The target, an EGF-like domain-containing protein from Bacteroidota: MFSMKSIRYVALSTLLTIGAFSAITYTSCNKDECKDVVCQNGGTCVDGTCTCTTGYEGTNCETAVRAKFIKTWTASDKVVATGTSIPAYSPIVTAGTSIVDIKISKFSDSYFTNEVKATVSGNTITIPVQEPDNDDYTVEGTGSYNATDKKITWTYTLKNPAGTAISYSGTWN

The starting nanobody: QLQLVESGGGLVQAGGSMRLSCAASKNIVNMIVGWHRQAPGKQRELVAKIDGDSTDYADSVKGRFTISRDNTKNTVYLQMNSLKVEDTAVYYCAAGKRFSTFRYWGQGTQVTVSS

A model of the two together, with the target as the first chain:
Amino acid sequence: MFSMKSIRYVALSTLLTIGAFSAITYTSCNKDECKDVVCQNGGTCVDGTCTCTTGYEGTNCETAVRAKFIKTWTASDKVVATGTSIPAYSPIVTAGTSIVDIKISKFSDSYFTNEVKATVSGNTITIPVQEPDNDDYTVEGTGSYNATDKKITWTYTLKNPAGTAISYSGTWN
Amino acid sequence: QLQLVESGGGLVQAGGSMRLSCAASKNIVNMIVGWHRQAPGKQRELVAKIDGDSTDYADSVKGRFTISRDNTKNTVYLQMNSLKVEDTAVYYCAAGKRFSTFRYWGQGTQVTVSS
């Protein structure tokens, strides 16, 4: 019911000094490039473009960054030093605690019993160094998503309790 | 932190049978487990290993020894049949992951086969 009208020249009537009020020249210093722009998930329009809060993307901030990763993948990983392939496997990516967090089960063909935790930023997945099973075996690595072919290219390292590291590359589609 | 404890060793007559157990303090379902043995004056040798459902044996024990796993008990077994004096050794349970050496070792259990 409440209608907001555009700034209007106030017409005179009666003796009010408003009618003697000099015409305020409106110089629109902010071209209204955001007038019809809707930014979701707390995003802010600046100069016609949505700026998204952490963890969101898309023209209107409508999509969680992690959403493109949350699925069952088909993984083809190999040992970098030898080129030896591990058996193809199906890692499962699910949502983690925060909007930027994911969890990966069956990572590196179930090298760990527990899920591997990772964070996402844009097209990058980061596995911070961690010990998923609390048994002195660790993992760390980086995944890179290519939006054109919708594949993840991985580089990661598994380290045993003696500190011996084995590096892997992977292609998940 | 993972600990392995062997049991079941002792003295047995040639031609007899014995079962060794390796109890793990943590879940080992994702580990490769091997039984190794070391006779006096000899190098330690792998005699059996289990990786998931896959088993492998040294030629000297094939058909006589069986490795098995009970994941609900975190325990790996070595069933030894038709024992020979040459099977006399300290037997060790060991665990590790693929492409890694066996990292965790038990203290060993003596098996003595008498004629």
């Amino acid at each position: 019911m409440f209608s907001m009208k555009s700034i209007r020249y106030v017409a005179l009537s009666t003796l009010l000094t408003i009618g003697a009020f000099s015409a305020i020249t409106y110089t629109s210093c902010n071209k209204d490039e955001c007038k019809d722009v809707v930014c979701q998930n707390g995003g802010t329009c600046v100069d016609g473009t949505c700026t998204c809060t952490t963890g969101y993307e898309g023209t209107n901030c409508e999509t969680a960054v992690r959403a493109k990763f949350i699925k069952t993948w088909t993984a083809s990983d190999k040992v970098v030093a030898t080129g030896t392939s591990i058996p193809a496997y199906s890692p499962i990516v699910t949502a983690g605690t925060s909007i930027v967090d994911i969890k990966i089960s069956k990572f590196s063909d179930s090298y760990f019993t527990n899920e591997v935790k990772a964070t996402v930023s844009g097209n990058t997945i980061t596995i911070p160094v961690q010990e998923p099973d609390n048994d002195d075996y660790t993992v760390e690595g980086t995944g890179s998503y290519n939006a054109t072919d919708k594949k993840i290219t991985w580089t990661y390292t598994l380290k045993n309790p003696a500190g011996t590291a084995i590096s892997y590359s992977g292609t998940w589609n | 932190q993972l600990q392995l404890v062997e049991s079941g060793g002792g003295l047995v007559q040639a031609g007899g049978s014995m079962r060794l157990s390796c109890a793990a303090s943590k879940n080992i379902v994702n580990m490769i487990v091997g039984w190794h043995r070391q006779a006096p004056g000899k190098q330690r040798e792998l005699v059996a290993k289990i990786d998931g459902d896959s088993t492998d044996y040294a030629d000297s024990v094939k058909g006589r020894f069986t490795i098995s796993r009970d994941n609900t008990k975190n325990t790996v077994y070595l069933q030894m049949n038709s024992l020979k004096v040459e099977d006399t050794a300290v037997y060790y349970c060991a665990a590790g992951k693929r492409f890694s050496t066996f990292r965790y070792w038990g203290q060993g259990t003596q098996v003595t086969v008498s004629s």

Residues are numbered sequentially along each chain, not by an antibody scheme. Every structure and every change in binding described here came from computation, not experiment.

The site consisted mostly of target loops, including an acidic run from Asp133 to Asp136 and the aromatic residues Tyr111 and Tyr137, with strands supplying Val79 and Tyr168. From the binder's CDR3, Lys97 lay against both loop tyrosines and formed salt bridges with Asp133 and Asp135, Arg98 hydrogen-bonded to Ser108, and Phe99 rested on Val79 and Tyr168. Further along that loop, Arg103 met the target's Pro161, and Tyr104 its Asp135 and Tyr137. From CDR1, Lys26 and Asn30 added hydrogen bonds. This design was the first template, meaning the best design so far, on which each step was built and against which it was compared.

The first step combined M31F in CDR1 with K97R in CDR3 and was inferior by the score. Met31 had only grazed the target's Asp135 and Tyr137, whereas Lys97 had supplied salt bridges and a hydrogen bond to the backbone of the target's Tyr111. The variant could not be placed reliably. Arginine keeps the charge but has a broader tip, which may have fitted poorly, although the new phenylalanine could equally have been responsible.

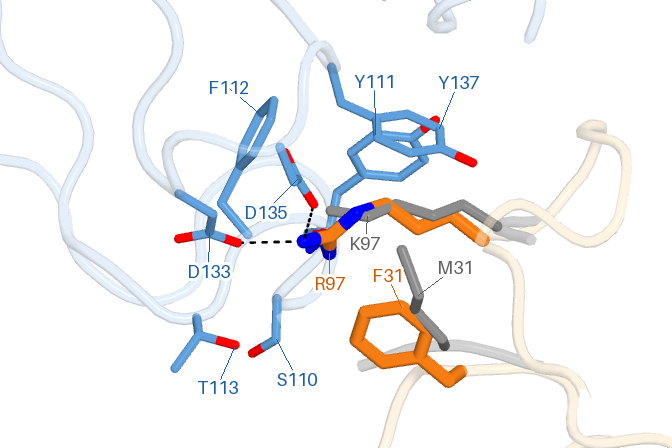
K97R and M31F near the target's Tyr111, Asp135 and Tyr137, with old side chains in gray, new ones in orange and target residues in blue. Here and below, any dashes link polar atoms that lie close in one sampled model; the description keeps to bonds found in a majority of the models.

Next, the CDR3 edit R103I was predicted to strengthen binding greatly. Arginine had leaned on the target's Pro161, and isoleucine covered both Pro161 and Asn160. The binder's Ser100 also reached Asn160, and its Lys97 gained a backbone hydrogen bond with the target's Tyr137, though its Tyr104 left that ring. A compact hydrophobic side chain probably suited the proline surface better than a long, charged one. This variant became the template.

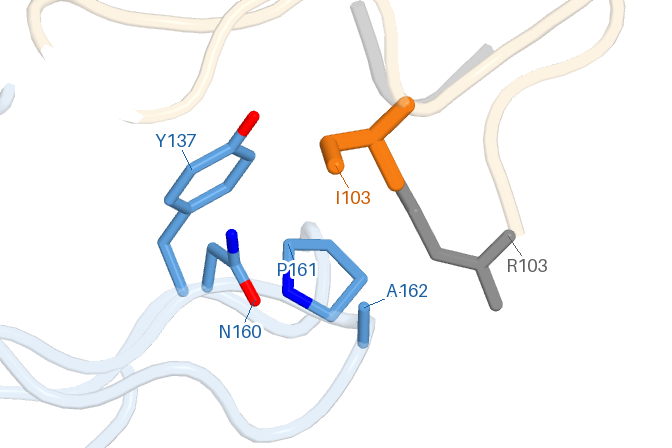
R103I beside the target's Asn160 and Pro161.

K26R, F99M and I103R together were far inferior by the score. In the template, Lys26 had bonded to the backbone of the target's Asn134, and Phe99 had nestled among its Val79, Ile86, Ile166 and Tyr168. No dependable pose emerged. Undoing the previous gain plausibly cost something, as might exchanging a rigid ring for flexible methionine, but the effects could not be separated.

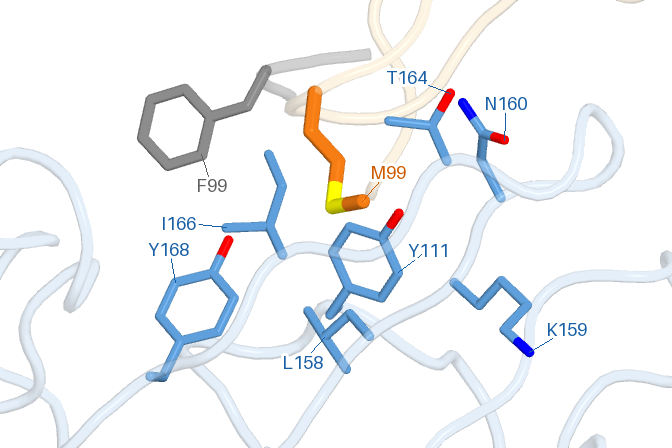
F99M with the target's Leu158, Ile166 and Tyr168.

Pairing N30V in CDR1 with Y104E in CDR3 was predicted to weaken binding. Asn30 had hydrogen-bonded to the target's Thr113 and the backbone of Ser110 and Phe112, while valine simply lay against Phe112. Tyr104 had bonded to the target's Asp135 backbone and touched Pro161, while glutamate found no lasting partner. The binder's Phe102 gained contact with the target's Asn160 and Pro161, but in this combination the losses apparently outweighed the gains.

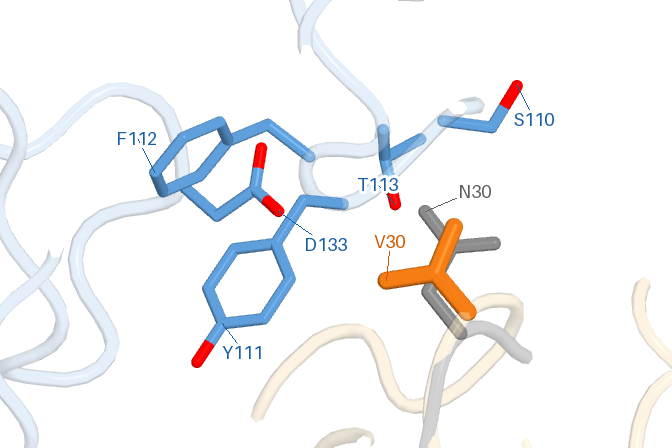
N30V by the target's Ser110, Phe112 and Thr113.

On its own, R98F in CDR3 was predicted to weaken binding sharply. Arg98 had stretched along the target's Ile86 and Tyr111 while hydrogen-bonding to Tyr168 and to both the side chain and backbone of Ser108. Phenylalanine offers a nonpolar surface but cannot donate those bonds, a likely reason why the variant had no convincing placement.

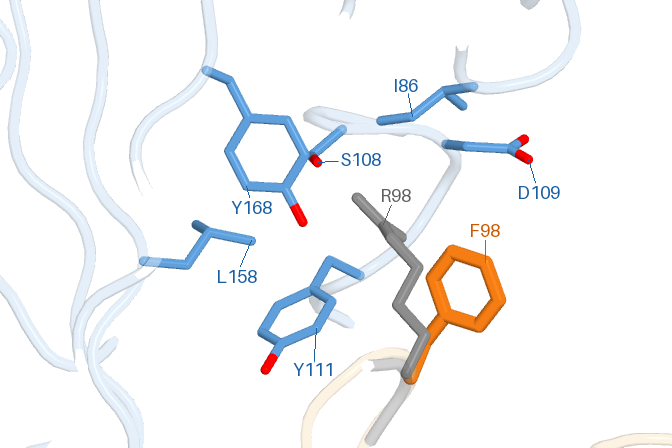
R98F among the target's Ile86, Ser108, Tyr111 and Tyr168.

A step carrying N30T, G96I and F99G came out far inferior by the score, with an uncertain pose. Threonine shortened the polar reach of binder position 30, isoleucine added bulk where Gly96 had skimmed the target's Tyr137, and glycine removed the ring that had covered the target's Val79 and Ile86. Uncovering that hydrophobic patch was a plausible cause, as was a change in the shape of CDR3.

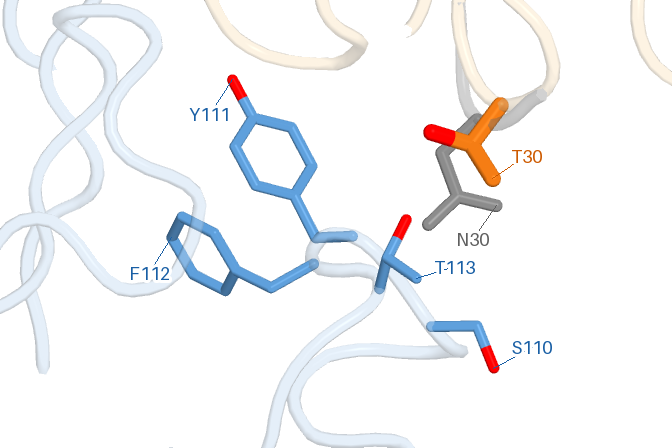
N30T, overlaid on the template's pose, near the target's Ser110, Phe112 and Thr113.

The combination of M31Y, T101D and Y104E was superior by the score. Met31 in CDR1 had rested against the target's Asp135 and Tyr137; tyrosine kept the Tyr137 contact and hydrogen-bonded to Asp135. In CDR3, position 101 had no stable partner before or after, and Glu104 gave up the tyrosine's backbone bond, only brushing the target's Pro161. The binder's Lys97 lost its salt bridge to Asp133, while its Arg98 settled against Tyr168 and its Phe99 against Thr84. Tyr31, with a ring for the aromatic neighbor and a hydroxyl for the acid, offered an attractive explanation, but no variant isolated it. All three edits were carried forward.

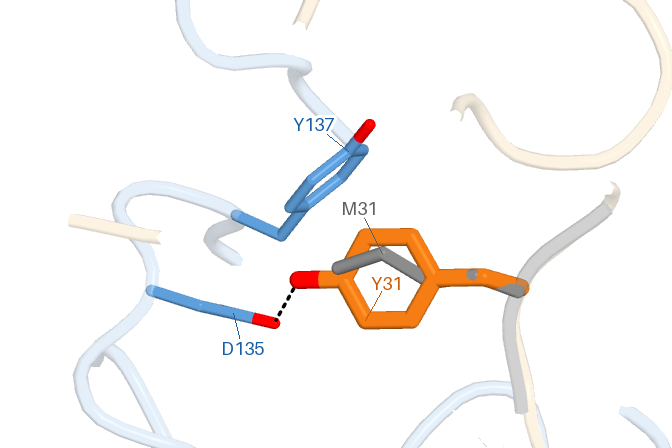
M31Y with the target's Asp135 and Tyr137.

On this template, N30V with I103V was predicted to strengthen binding. Val30 traded asparagine's hydrogen bonds for close contact with the target's Phe112 and Thr113, and the smaller Val103 stayed on the target's Pro161 but let go of Asn160. The binder's framework residue Gln1 gained a backbone-to-backbone bond with Asn134, and its Lys26 came to rest on Asp135. Like Y104E, N30V had now appeared in both a losing and a winning combination, so its value may have depended on its company. Both edits entered the template.

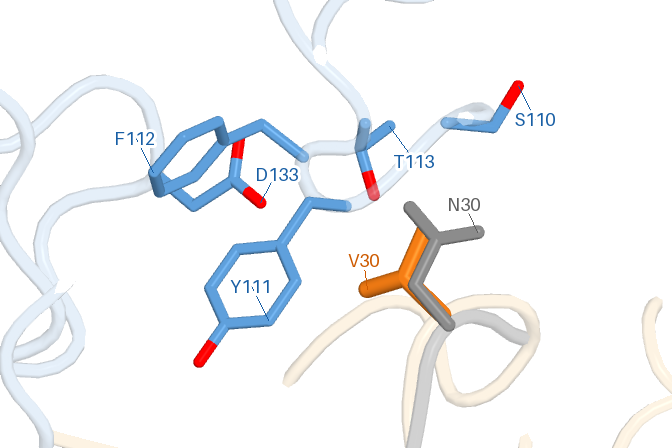
N30V alongside the target's Tyr111, Phe112 and Thr113.

The single edit K97M was far inferior by the score. This CDR3 lysine had lain against the target's Tyr111 and Tyr137 and bonded to the Tyr111 backbone. Methionine has a similar shape without the charged amine, and the variant could not be positioned with confidence. That suggested the amine mattered near the acidic loop, even in a template lacking the earlier salt bridges.

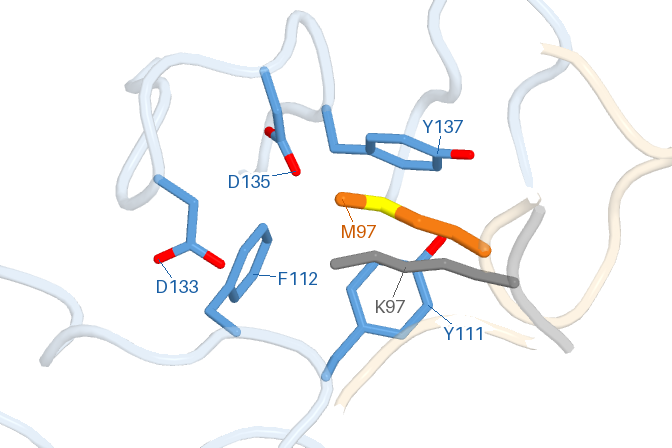
K97M, superimposed on the template's pose, with the target's Tyr111, Asp133, Asp135 and Tyr137.

R98L was predicted to weaken binding by a wide margin, and it left the pose unresolved. Leucine could in principle meet the target's Ile86, but it could not reproduce arginine's bonds to Ser108 and Tyr168. As with phenylalanine, hydrophobic character alone seemed insufficient here.

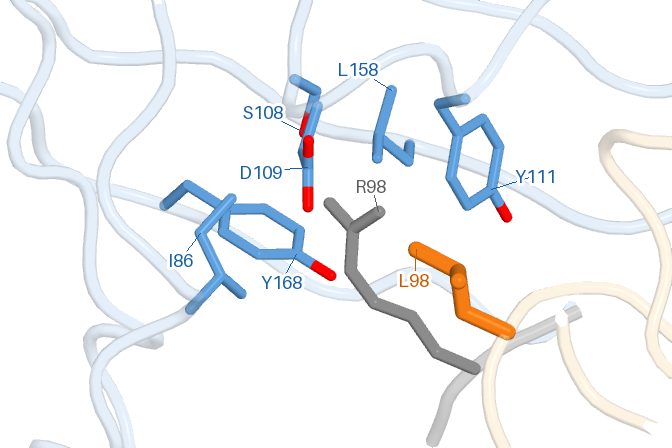
R98L, laid onto the template's pose, near the target's Ile86, Ser108 and Tyr168.

Within CDR3, K97Q plus E104K proved far inferior by the score. Glutamine removed the charge from the residue that had bonded to the target's Tyr111 backbone, and lysine reversed the charge of one that had only skirted Asp135, Tyr137 and Pro161. No trustworthy structure resulted. The outcome fitted a need for Lys97, though the second edit may have contributed.

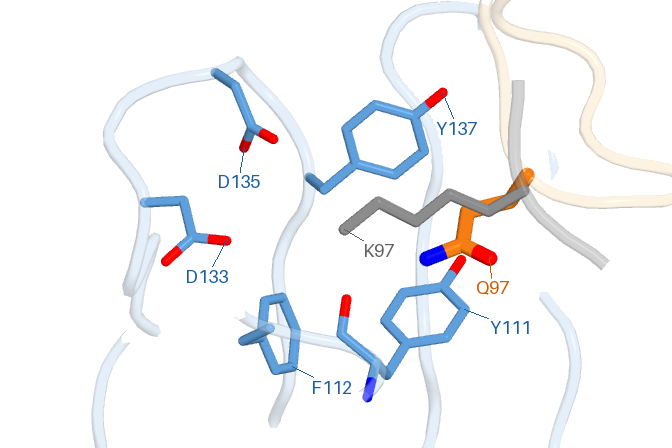
K97Q, overlaid on the template's pose, by the target's Tyr111, Asp135 and Tyr137.

Made together, K26R, F102Y and V103I were predicted to weaken binding substantially. Arg26 lost lysine's bond to the target's Asn134 backbone and hardly reached Asp135. Tyr102 grazed the target's Asn160, where phenylalanine had held no steady contact, and Ile103 spread across Tyr137, Asn160 and Pro161. The binder's Lys97 regained its salt bridges, but its Gln1, Val30 and Arg98 each lost an interaction. Isoleucine had served well at 103 before, so suspicion fell more on the other edits, although the contacts did not clearly explain so large a drop.

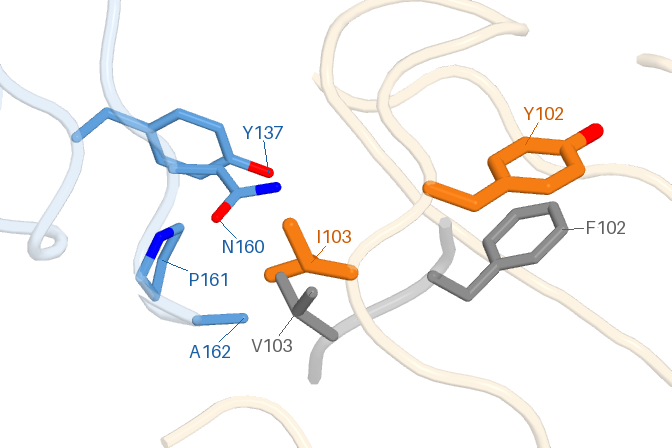
V103I and F102Y near the target's Tyr137, Asn160 and Pro161.

The step with K26R, R98H and F99S was far inferior by the score and gave no reliable complex. Histidine was probably too short to span the target's Ser108 and Tyr168 as Arg98 had, and serine could hardly replace a ring lying on Val79, Thr84, Ile86 and Tyr168. With the binder's Lys26 also replaced, no single edit could be blamed.

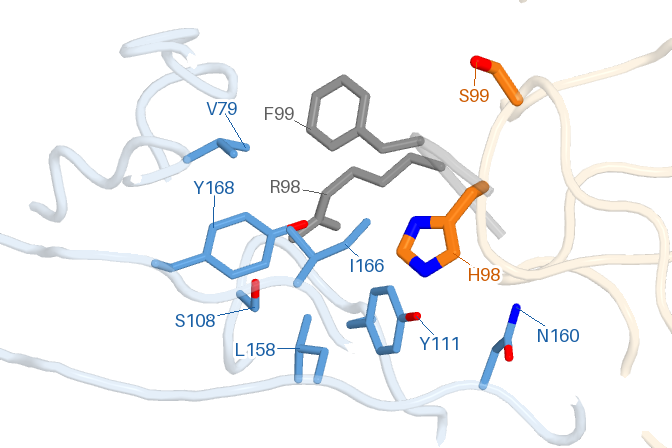
R98H and F99S, superimposed on the template's pose, with the target's Val79, Ser108, Tyr111 and Tyr168.

K26R, A95M and K97W were predicted to weaken binding severely, and the nanobody adopted a different pose. Trp97 lost lysine's backbone bond and lay across the target's Tyr111, Tyr137, Leu158, Asn160, Thr164 and Ile166. Arg26 left the target's Asn134 and took over the original role of Lys97, bonding to the Tyr111 backbone and pairing with Asp133 and Asp135. Met95 lost alanine's faint contact with Tyr137. An impressive set of new contacts evidently did not make up for the arrangement it displaced.

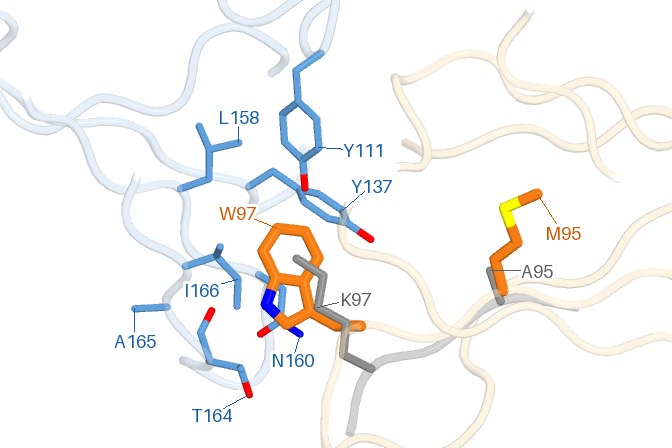
K97W and A95M, with the old binder laid onto the new pose, near the target's Tyr111, Tyr137 and Leu158.

Combining K26Y and N27T in CDR1 with A95K in CDR3 gave a design far inferior by the score. Tyr26 no longer held the target's Asn134 or Asp135, Thr27 lost asparagine's contact with Thr113, and the binder's Gln1 also released Asn134. Lys95, like alanine, scarcely met the target's Tyr137. The losses pointed to a loosened CDR1 edge, though a long, charged residue at the base of CDR3 might have carried its own cost.

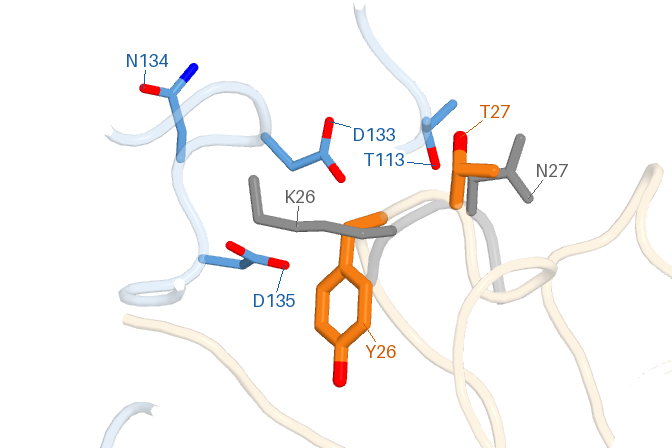
K26Y and N27T beside the target's Thr113, Asn134 and Asp135.

N27L, R98E and E104V were predicted to weaken binding markedly. Leu27 kept the contact with the target's Thr113, and Val104 lost what little contact glutamate had made. Glu98 abandoned the target's Ile86, Ser108 and Tyr168, bonding to Tyr111 and Asn160 instead. The binder's Lys97 recovered its salt bridges, but its Val30 and Tyr31 slipped off their aromatic partners. Reversing the charge at 98 against an acidic site was the likeliest cause, in line with the single edits there.

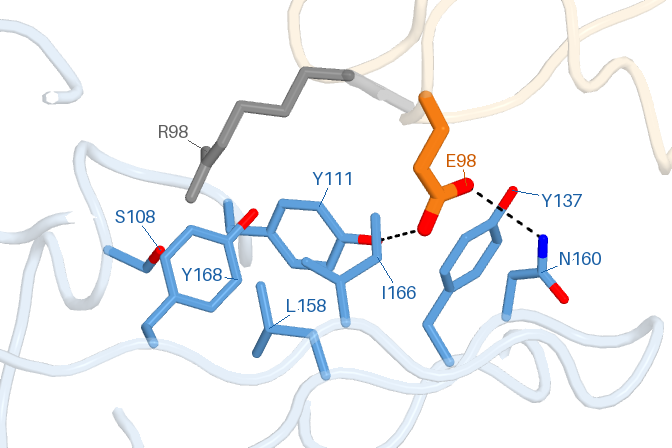
R98E among the target's Ser108, Tyr111, Asn160 and Tyr168.

By itself, S100R in CDR3 was far inferior by the score. Serine had made only glancing contact with the target's Asn160 and Ile166, and the arginine variant had no well-defined pose. Lost contacts explained little here; perhaps there was no room for a large side chain, or serine supported the loop's shape.

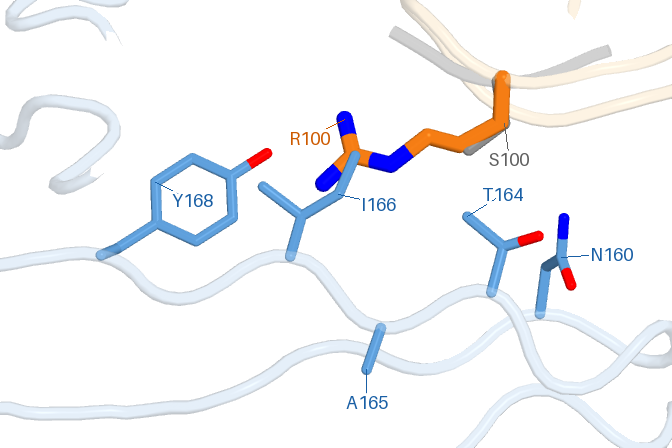
S100R, overlaid on the template's pose, near the target's Asn160 and Ile166.

R98A with V103L was predicted to weaken binding greatly, and its placement was uncertain. Alanine removed nearly all of the side chain that had engaged the target's Ile86, Ser108, Tyr111 and Tyr168, while leucine modestly enlarged the residue on Pro161. Given the other edits at 98, losing arginine probably mattered more, although leucine was never tested alone at 103.

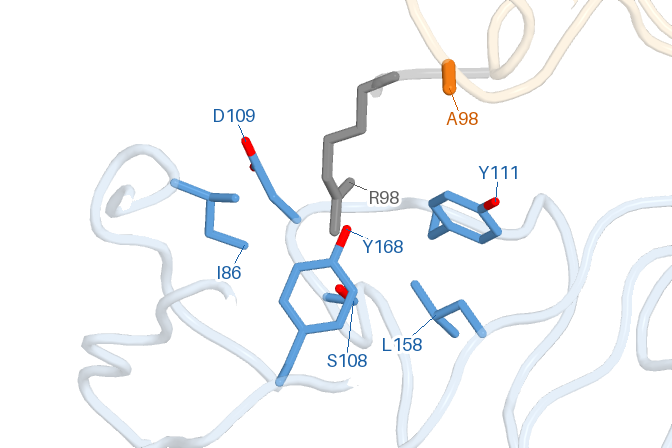
R98A, laid onto the template's pose, with the target's Ile86, Ser108, Tyr111 and Tyr168.

The best design overall was the template formed in the eighth step. It differed from the start by N30V, M31Y, T101D, R103V and Y104E, was far superior to it by the score, and had a confidently predicted interface.

Its sequence: QLQLVESGGGLVQAGGSMRLSCAASKNIVVYIVGWHRQAPGKQRELVAKIDGDSTDYADSVKGRFTISRDNTKNTVYLQMNSLKVEDTAVYYCAAGKRFSDFVEWGQGTQVTVSS

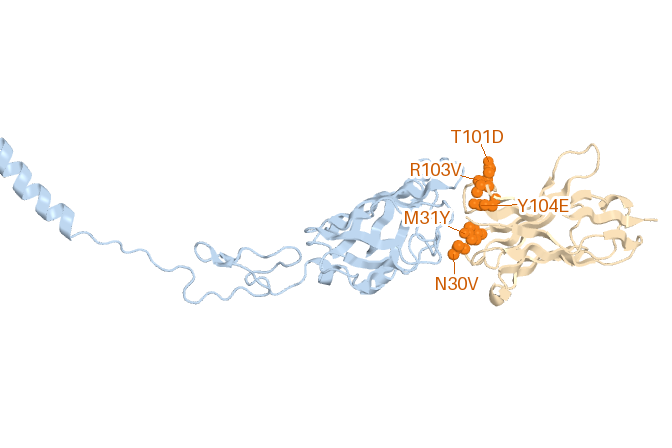
The whole final complex, with the target in pale blue, the binder in pale orange and the side chains that differ from the start as orange spheres.

Against this target, the predictions favored a CDR3 core of Lys97, Arg98 and Phe99: a lysine to lie against the target's Tyr111 and Tyr137 and bond to the Tyr111 backbone, an arginine to link Ser108 and Tyr168, and an aromatic ring to cover Val79, Thr84 and Ile86. Single edits supported the first two, while Phe99 was only changed alongside other residues. At binder position 103, they favored a compact, branched hydrophobic residue, isoleucine or valine, over arginine on the target's Pro161. In CDR1, on the evidence of combined edits, they favored Lys26 at the target's Asn134 backbone and Tyr31 at Asp135 and Tyr137, with Val30 acceptable against Phe112 and Thr113 in that setting. They disfavored replacing Lys97 or Arg98, stripping the ring from position 99, placing arginine at 100 and loosening CDR1, and they gave no assurance that a conservative edit or an extra salt bridge would improve a design.